Side-chain swaps in a minibinder against an Actinomycetes glutaredoxin

The binder covered a patch of Actinomycetes glutaredoxin with two characters. On one side lay a histidine, a phenylalanine, a valine and a methionine; on the other, a loop ran into a helix rich in arginine and lysine. Nothing was measured at the bench, and all structures and changes in binding were computed.

Target sequence: MVGSASKQPPRDAPPAVLVTVVESEACHFCVDAHRVLVALAVDFPLVVDSVDIRSETGRQLMARHRAVMSPLVLIDGAFFSNGRLPRRKLAKLLRQRFGTPTGVQSARSGGTHG

Starting binder, 81 residues: QSLKEIIKKYAELDDDDAEEYIEEMKIYMGGKISDEELLEKIKKIIKNGGSKGYAKEYPEVKPDALELLEYLIFIVKKANQ

Co-folded model of the target and the binder:
């Protein structure tokens, strides 16, 4: 392969995570959720699908999950959160799925924590 | 049953996220209250018209504070079922 300088070719990666955000206009937690997702997308392969709360799909998702506010966030179609997006919980889920983020060096054998 | 344990159980959150939500709500409500006091305030708000009643009583409440309160109300209601 021309241009490959990597000594460790990439392995097959898990598929990108589909993040569905059922949201409304003038929603502070919705803006915060997108900021969190943009930040996490730097390190993890995310596909964000915004769904208007007033749409047929949005109404069905809100009812199905008994959500009382926006945003409702689904990960790969499964309920993840409603209300403020818990950034630490999401980061932990992504780390479990993809391992250490790109550009973060984890020296487990030589690290201070062992 | 503590507010933190209620949040962790019924919202399925990690300890750190639950603490973050509690401390943020405390700040919105004056910052000098305990977890127990916050839980009791939430229960009173539920009885007094929920987040809509709170917004009527405190019309200057910030939207993100009201959204967090709505979420905490939802969680506490699940725990009381």
């Amino acid at each position: 392969m021309v241009g490959s300088a990597s000594k460790q070719p990439p392995r097959d990666a898990p598929p990108a995570v589909l993040v569905t955000v059922v949201e409304s206009e003038a929603c502070h937690f919705c803006v915060d959720a997108h900021r969190v997702l943009v930040a996490l997308a730097v390190d993890f392969p995310l596909v964000v699908d915004s769904v208007d709360i007033r749409s047929e799909t949005g109404r069905q998702l809100m009812a199905r999950h008994r959500a009382v506010m926006s945003p409702l966030v689904l990960i790969d179609g499964a309920f993840f959160s409603n209300g403020r997006l818990p950034r630490r919980k999401l980061a932990k889920l992504l780390r479990q799925r993809f391992g250490t983020p790109t550009g973060v060096q984890s020296a487990r054998s030589g690290g201070t924590h062992g | 049953q503590s507010l933190k344990e209620i949040i962790k159980k019924y919202a399925e959150l990690d300890d750190d996220d639950a603490e973050e939500y509690i401390e943020e709500m405390k700040i919105y409500m004056g910052g000098k209250i305990s977890d127990e006091e916050l839980l009791e305030k939430i229960k009173k708000i539920i009885k007094n018209g929920g987040s809509k009643g709170y917004a009527k009583e405190y019309p200057e409440v910030k939207p993100d504070a009201l959204e967090l309160l709505e979420y905490l109300i939802f969680i506490v209601k699940k725990a009381n079922q």

Binder helix 5 lay against the target's H28, F29, V68 and M69. Binder helix 2 and the loop before it faced the basic stretch from R84 to K92. Each candidate was made from the current lead, initially the starting binder.

E67M, in helix 5, lowered predicted affinity. The glutamate had hydrogen-bonded to the backbone of target H28 and F29 and touched F29 and M69. Methionine cannot replace those bonds, which may be why this candidate had no reliable pose.

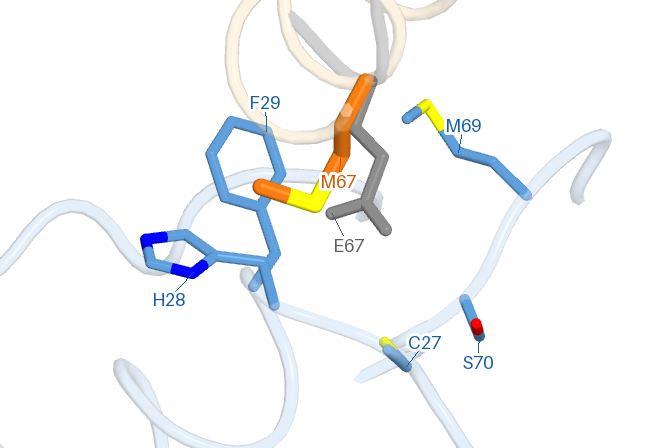
E67M laid onto the earlier pose near target H28, F29 and M69, with the old side chain gray, the new one orange and target residues blue. Dashes in these pictures mark polar contacts in a single prediction; the text follows the consensus of the predictions, so the two can differ.

E24D/E67A/Y71F also gave lower predicted affinity. It shortened the helix 2 acid paired with target R84, removed E67's carboxylate, and took the hydroxyl from a helix 5 tyrosine resting on target M69 and G83. Placement was uncertain, and no single swap could be blamed.

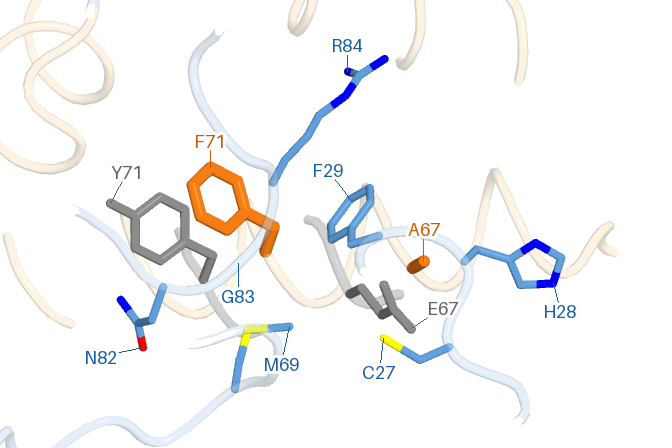
E67A and Y71F near target H28, F29, M69 and G83.

With D64E, predicted affinity was much higher, and this became the current lead. In helix 5, the aspartate had hydrogen-bonded to target H28 and touched both H28 and F29; the longer glutamate simply rested against H28. These contacts did not explain the gain.

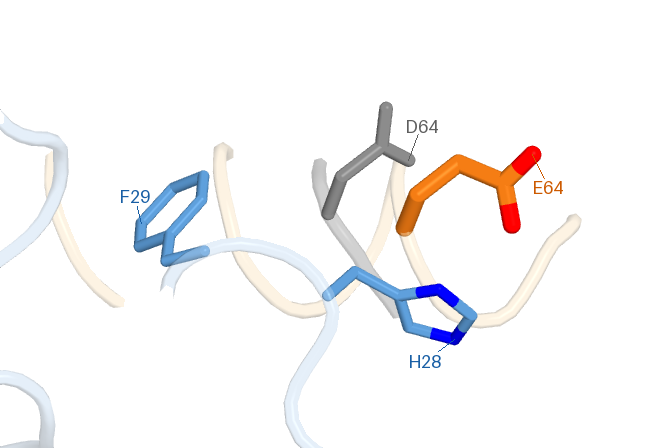
D64E beside target H28 and F29.

L13V/D17L/E24D sharply lowered predicted affinity. The binder's loop residue L13 had leaned on target P86, while D17 in helix 2 bonded to the backbone of target R88 and K89. No dependable pose emerged. Leucine's inability to form those bonds was one possible cause, alongside the shorter side chains at 13 and 24.

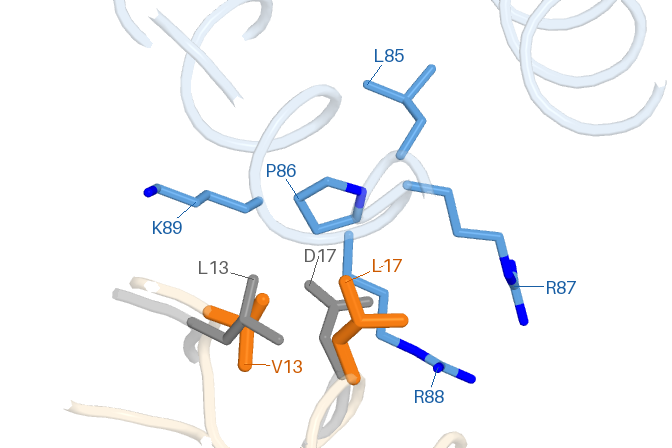
D17L and L13V laid onto the earlier pose near target P86, R88 and K89.

For E64H/L68M, predicted affinity was far lower. Both helix 5 positions kept their target partners, H28 and F29 respectively, but binder Y21 lost its hydrogen bond to the backbone of target R84. The damage may have been partly indirect.

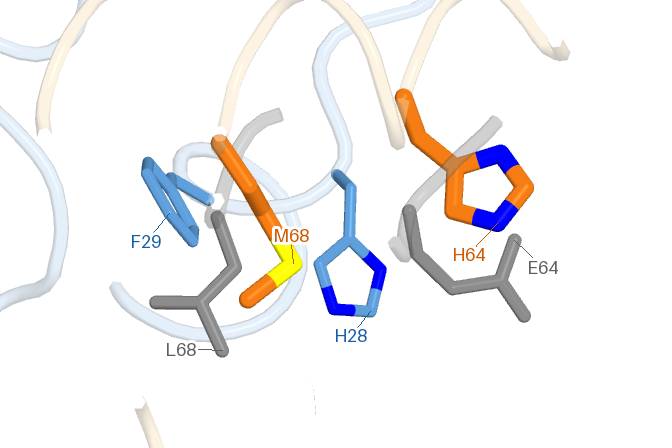
E64H and L68M beside target H28 and F29.

D17E/E67W brought a large drop in predicted affinity. Binder E17 kept the backbone bonds and added one to target R87. The tryptophan touched target H28 and F29 without bonding to their backbone. Binder D16 and E64 also lost contact, and E20 lost a salt bridge to target R87, suggesting that the larger side chains shifted the fit.

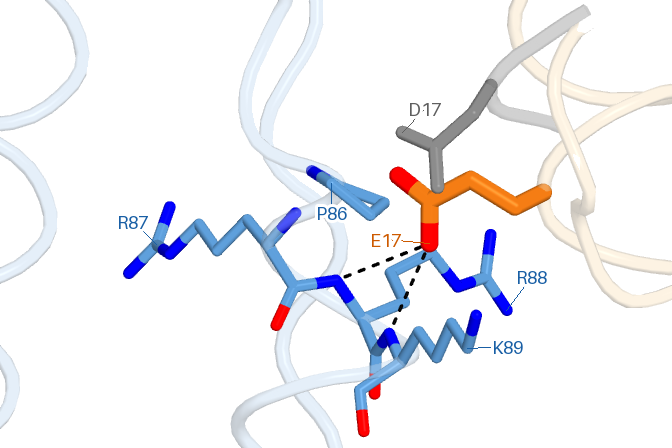
D17E near target P86, R87, R88 and K89.

E67K/F74N left predicted affinity about the same and was not carried forward. The lysine touched only target F29, without backbone bonds, and the asparagine, further along helix 5, still met target V68. Binder E70 gained contact with target M69, while E64 left target H28. The bonds from position 67 thus seemed dispensable, at least in this pairing.

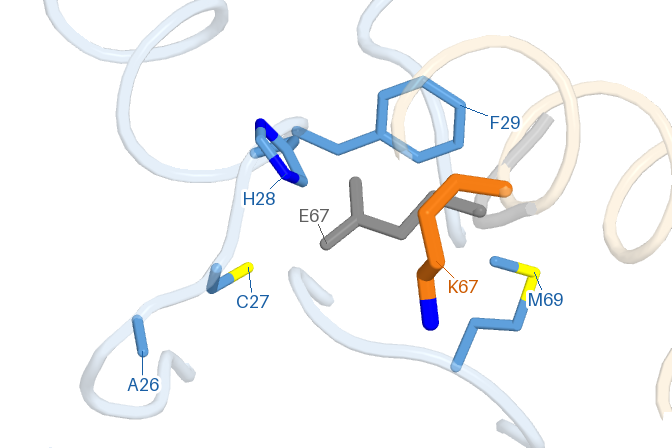
E67K near target H28, F29 and M69.

D14K made predicted affinity much lower. This loop aspartate had lain against target K89 and formed a salt bridge with K92. The candidate could not be placed with confidence, plausibly because its new positive charge faced those lysines.

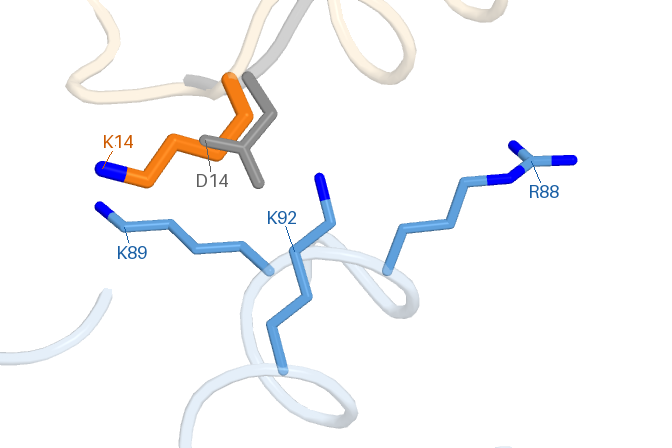
D14K laid onto the earlier pose near target K89 and K92.

D16E/D17N/Y71F came out far lower in predicted affinity, with no settled pose. In the current lead, D16 of helix 2 touched target R88, and Y71 touched target F29, M69, G83 and R84. Losing D17's charge or Y71's hydroxyl could have mattered, but the swaps were not separated.

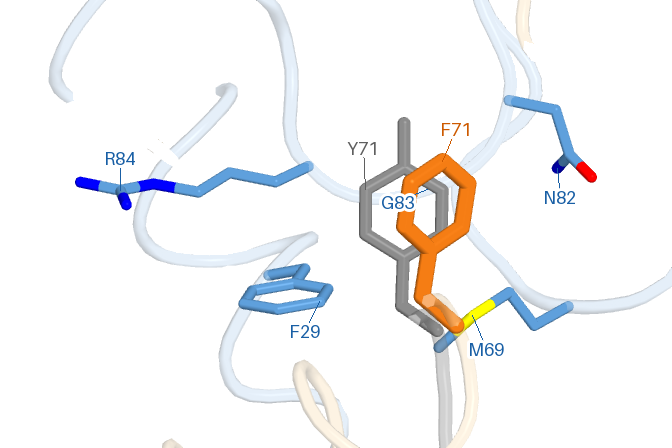
Y71F among target F29, M69, G83 and R84.

After D16E/E67Y, predicted affinity was again much lower. One swap lengthened the acid beside target R88; the other put a ring where glutamate had bonded to the backbone of target H28 and F29. The pose was too uncertain to show new contacts.

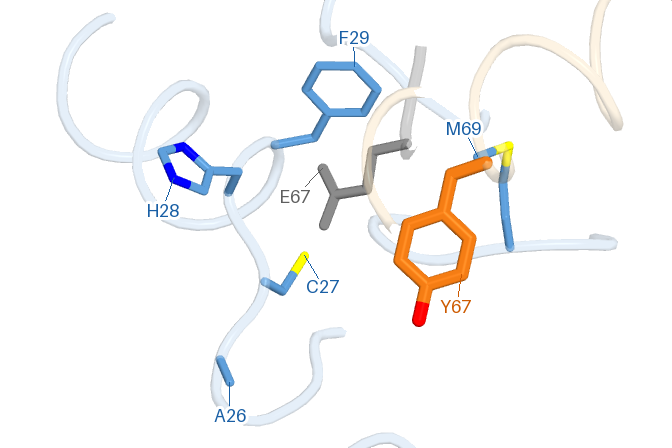
E67Y near target C27, H28, F29 and M69.

Y21I/E24R/E64Q lowered predicted affinity steeply and left the binding mode unresolved. Binder Y21 and E24, both in helix 2, had held target R84 by a backbone hydrogen bond and a salt bridge. Isolefor-tyrosine exchange aside, an arginine facing R84 probably added repulsion, though neither that nor the neutral amide beside target H28 was tested alone.

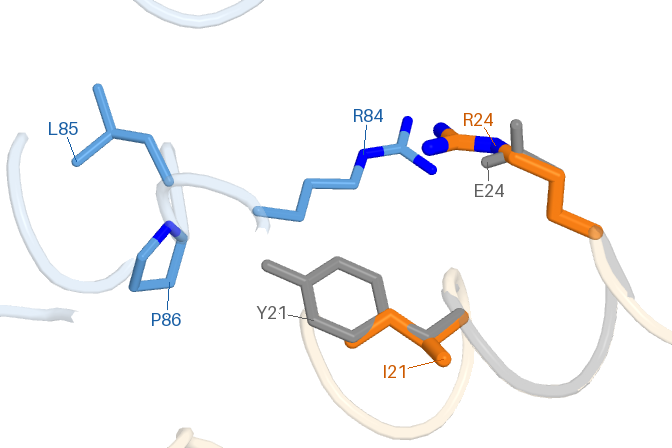
Y21I and E24R laid onto the earlier pose near target R84 and P86.

E20H alone gave much lower predicted affinity. From helix 2, the glutamate had formed salt bridges with target R84, R87 and R88. A mostly neutral histidine presumably could not hold that arginine cluster, and no trustworthy pose was found.

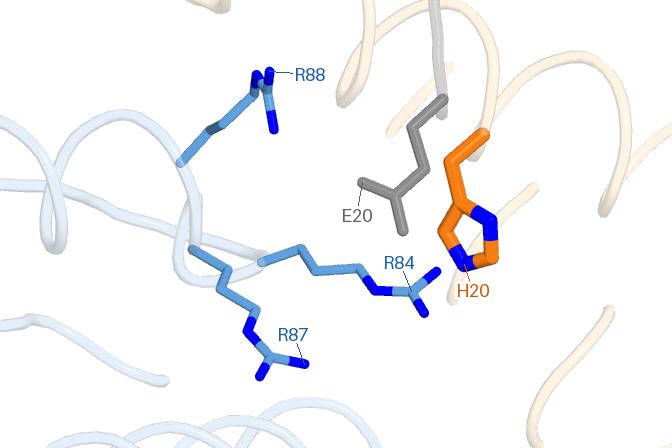
E20H near target R84, R87 and R88.

Y10V/D14E/D16E raised predicted affinity, and all three swaps joined D64E in the current lead. Position 10, in helix 1, had no steady target contact before or after. Binder E14 kept its contacts with target K89 and K92, E16 added a hydrogen bond from its backbone to target R88, and D17 gained one to the backbone of target R87. Longer acids may have fitted the basic helix better, although no swap was isolated.

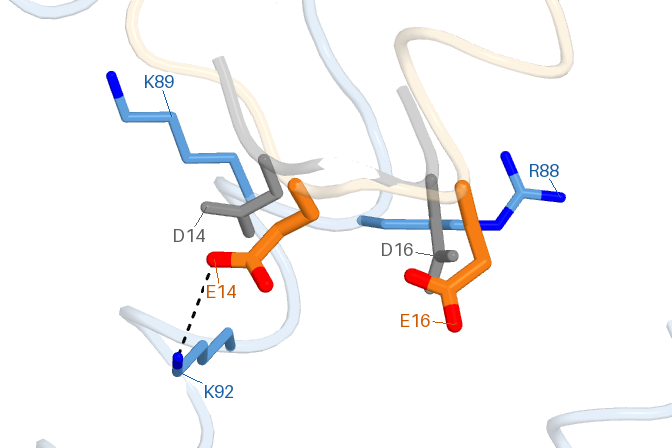
D14E and D16E beside target R88, K89 and K92.

E67Y, now by itself, sent predicted affinity far lower. The tyrosine lay on target F29 and M69 but lost the backbone bonds to H28 and F29. Binder Y71 moved from target R84 to N82, and D17 lost a salt bridge to target R88. Since lysine had been tolerated in one pairing, the rigid ring seemed a likelier cause than lost bonds alone.

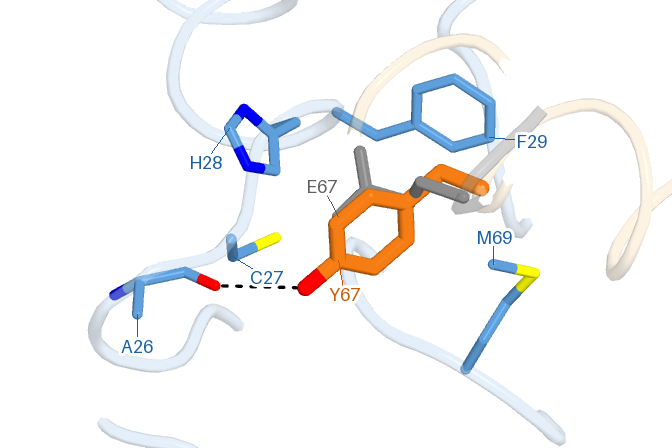
E67Y beside target H28, F29 and M69.

With D17M/E24G, predicted affinity fell a long way, and no convincing pose remained. The aspartate had bonded to the backbone of target R87, R88 and K89, and E24 had paired with target R84. A carboxylate suits the exposed amides at the start of a helix, so methionine was probably a poor substitute; glycine may also have loosened binder helix 2.

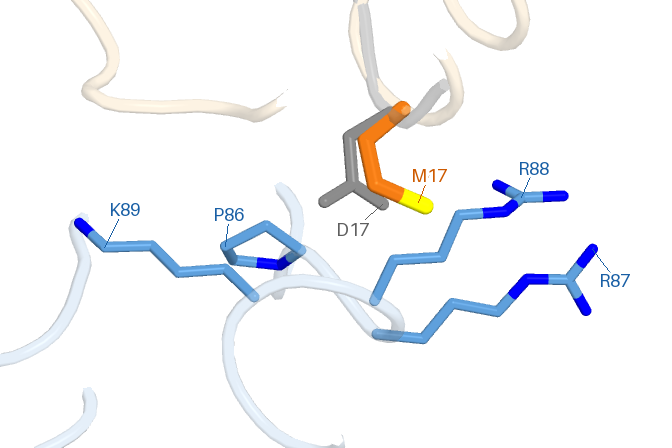
D17M laid onto the earlier pose near target R87, R88 and K89.

E16A/L68G had much lower predicted affinity. The alanine still touched target R88 but lost the hydrogen bond, and the glycine hardly reached target F29. Binder E67 gained contact with target C27. Uncovering F29 or weakening helix 5 may have contributed, as may the missing acid.

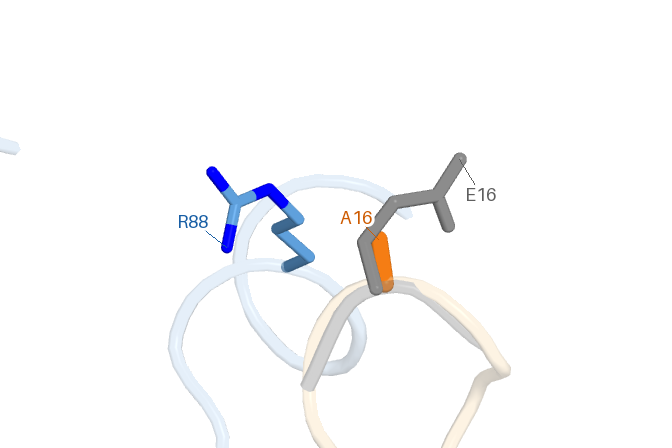
E16A beside target R88.

L13Y/L68F gave higher predicted affinity and became the current lead. The tyrosine kept contact with target P86 and added a hydrogen bond to the R84 backbone, while the phenylalanine spanned target F29 and R84. Binder E16 took over the salt bridge to target R88 from D17, E67 reached target C27, and Y71 traded contact with target R84 for a bond to the N82 backbone. The rings probably filled the middle of the interface better, but their separate shares were unknown.

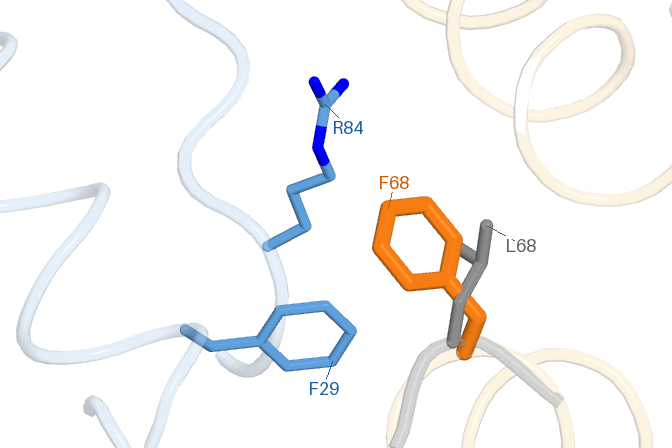
L68F near target F29 and R84.

That candidate was the best overall, carrying Y10V/L13Y/D14E/D16E/D64E/L68F. Its predicted affinity was far higher than the starting binder's, and its interface was modelled with confidence.

Final binder: QSLKEIIKKVAEYEDEDAEEYIEEMKIYMGGKISDEELLEKIKKIIKNGGSKGYAKEYPEVKPEALEFLEYLIFIVKKANQ

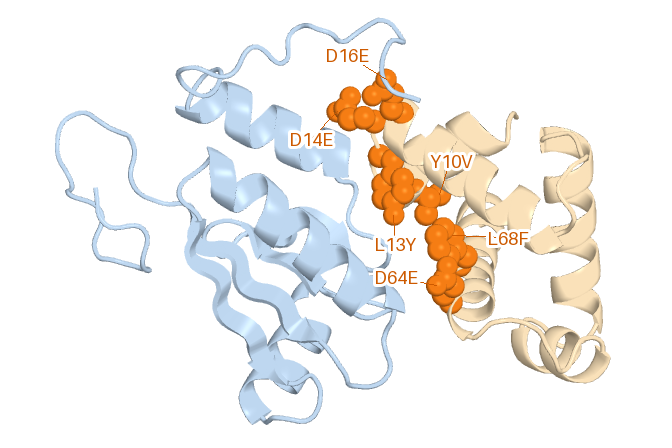
The whole final complex, with the target pale blue, the binder pale orange and side chains that differ from the start as orange spheres.

Against the target's basic stretch, the predictions favored binder acids: glutamate at 14, 16 and 20 for K92, R88 and R87, and aspartate at 17 for the backbone at the start of that helix. Reversing the charge at 14 or placing histidine at 20 was costly by itself. Every candidate that altered binder D17, Y21, E24 or Y71 fared worse, though always alongside other swaps.

Around target H28 and F29, the predictions favored glutamate at binder position 64, the one gain traced to a single swap, and a flexible polar side chain at 67. Glutamate there bonded to the target backbone, and lysine was tolerated together with F74N; methionine and aromatic rings were best avoided. Aromatics were favored instead at binder 13 and 68, as a pair covering target P86, R84 and F29, with binder Y71 and F74 retained over target M69 and V68.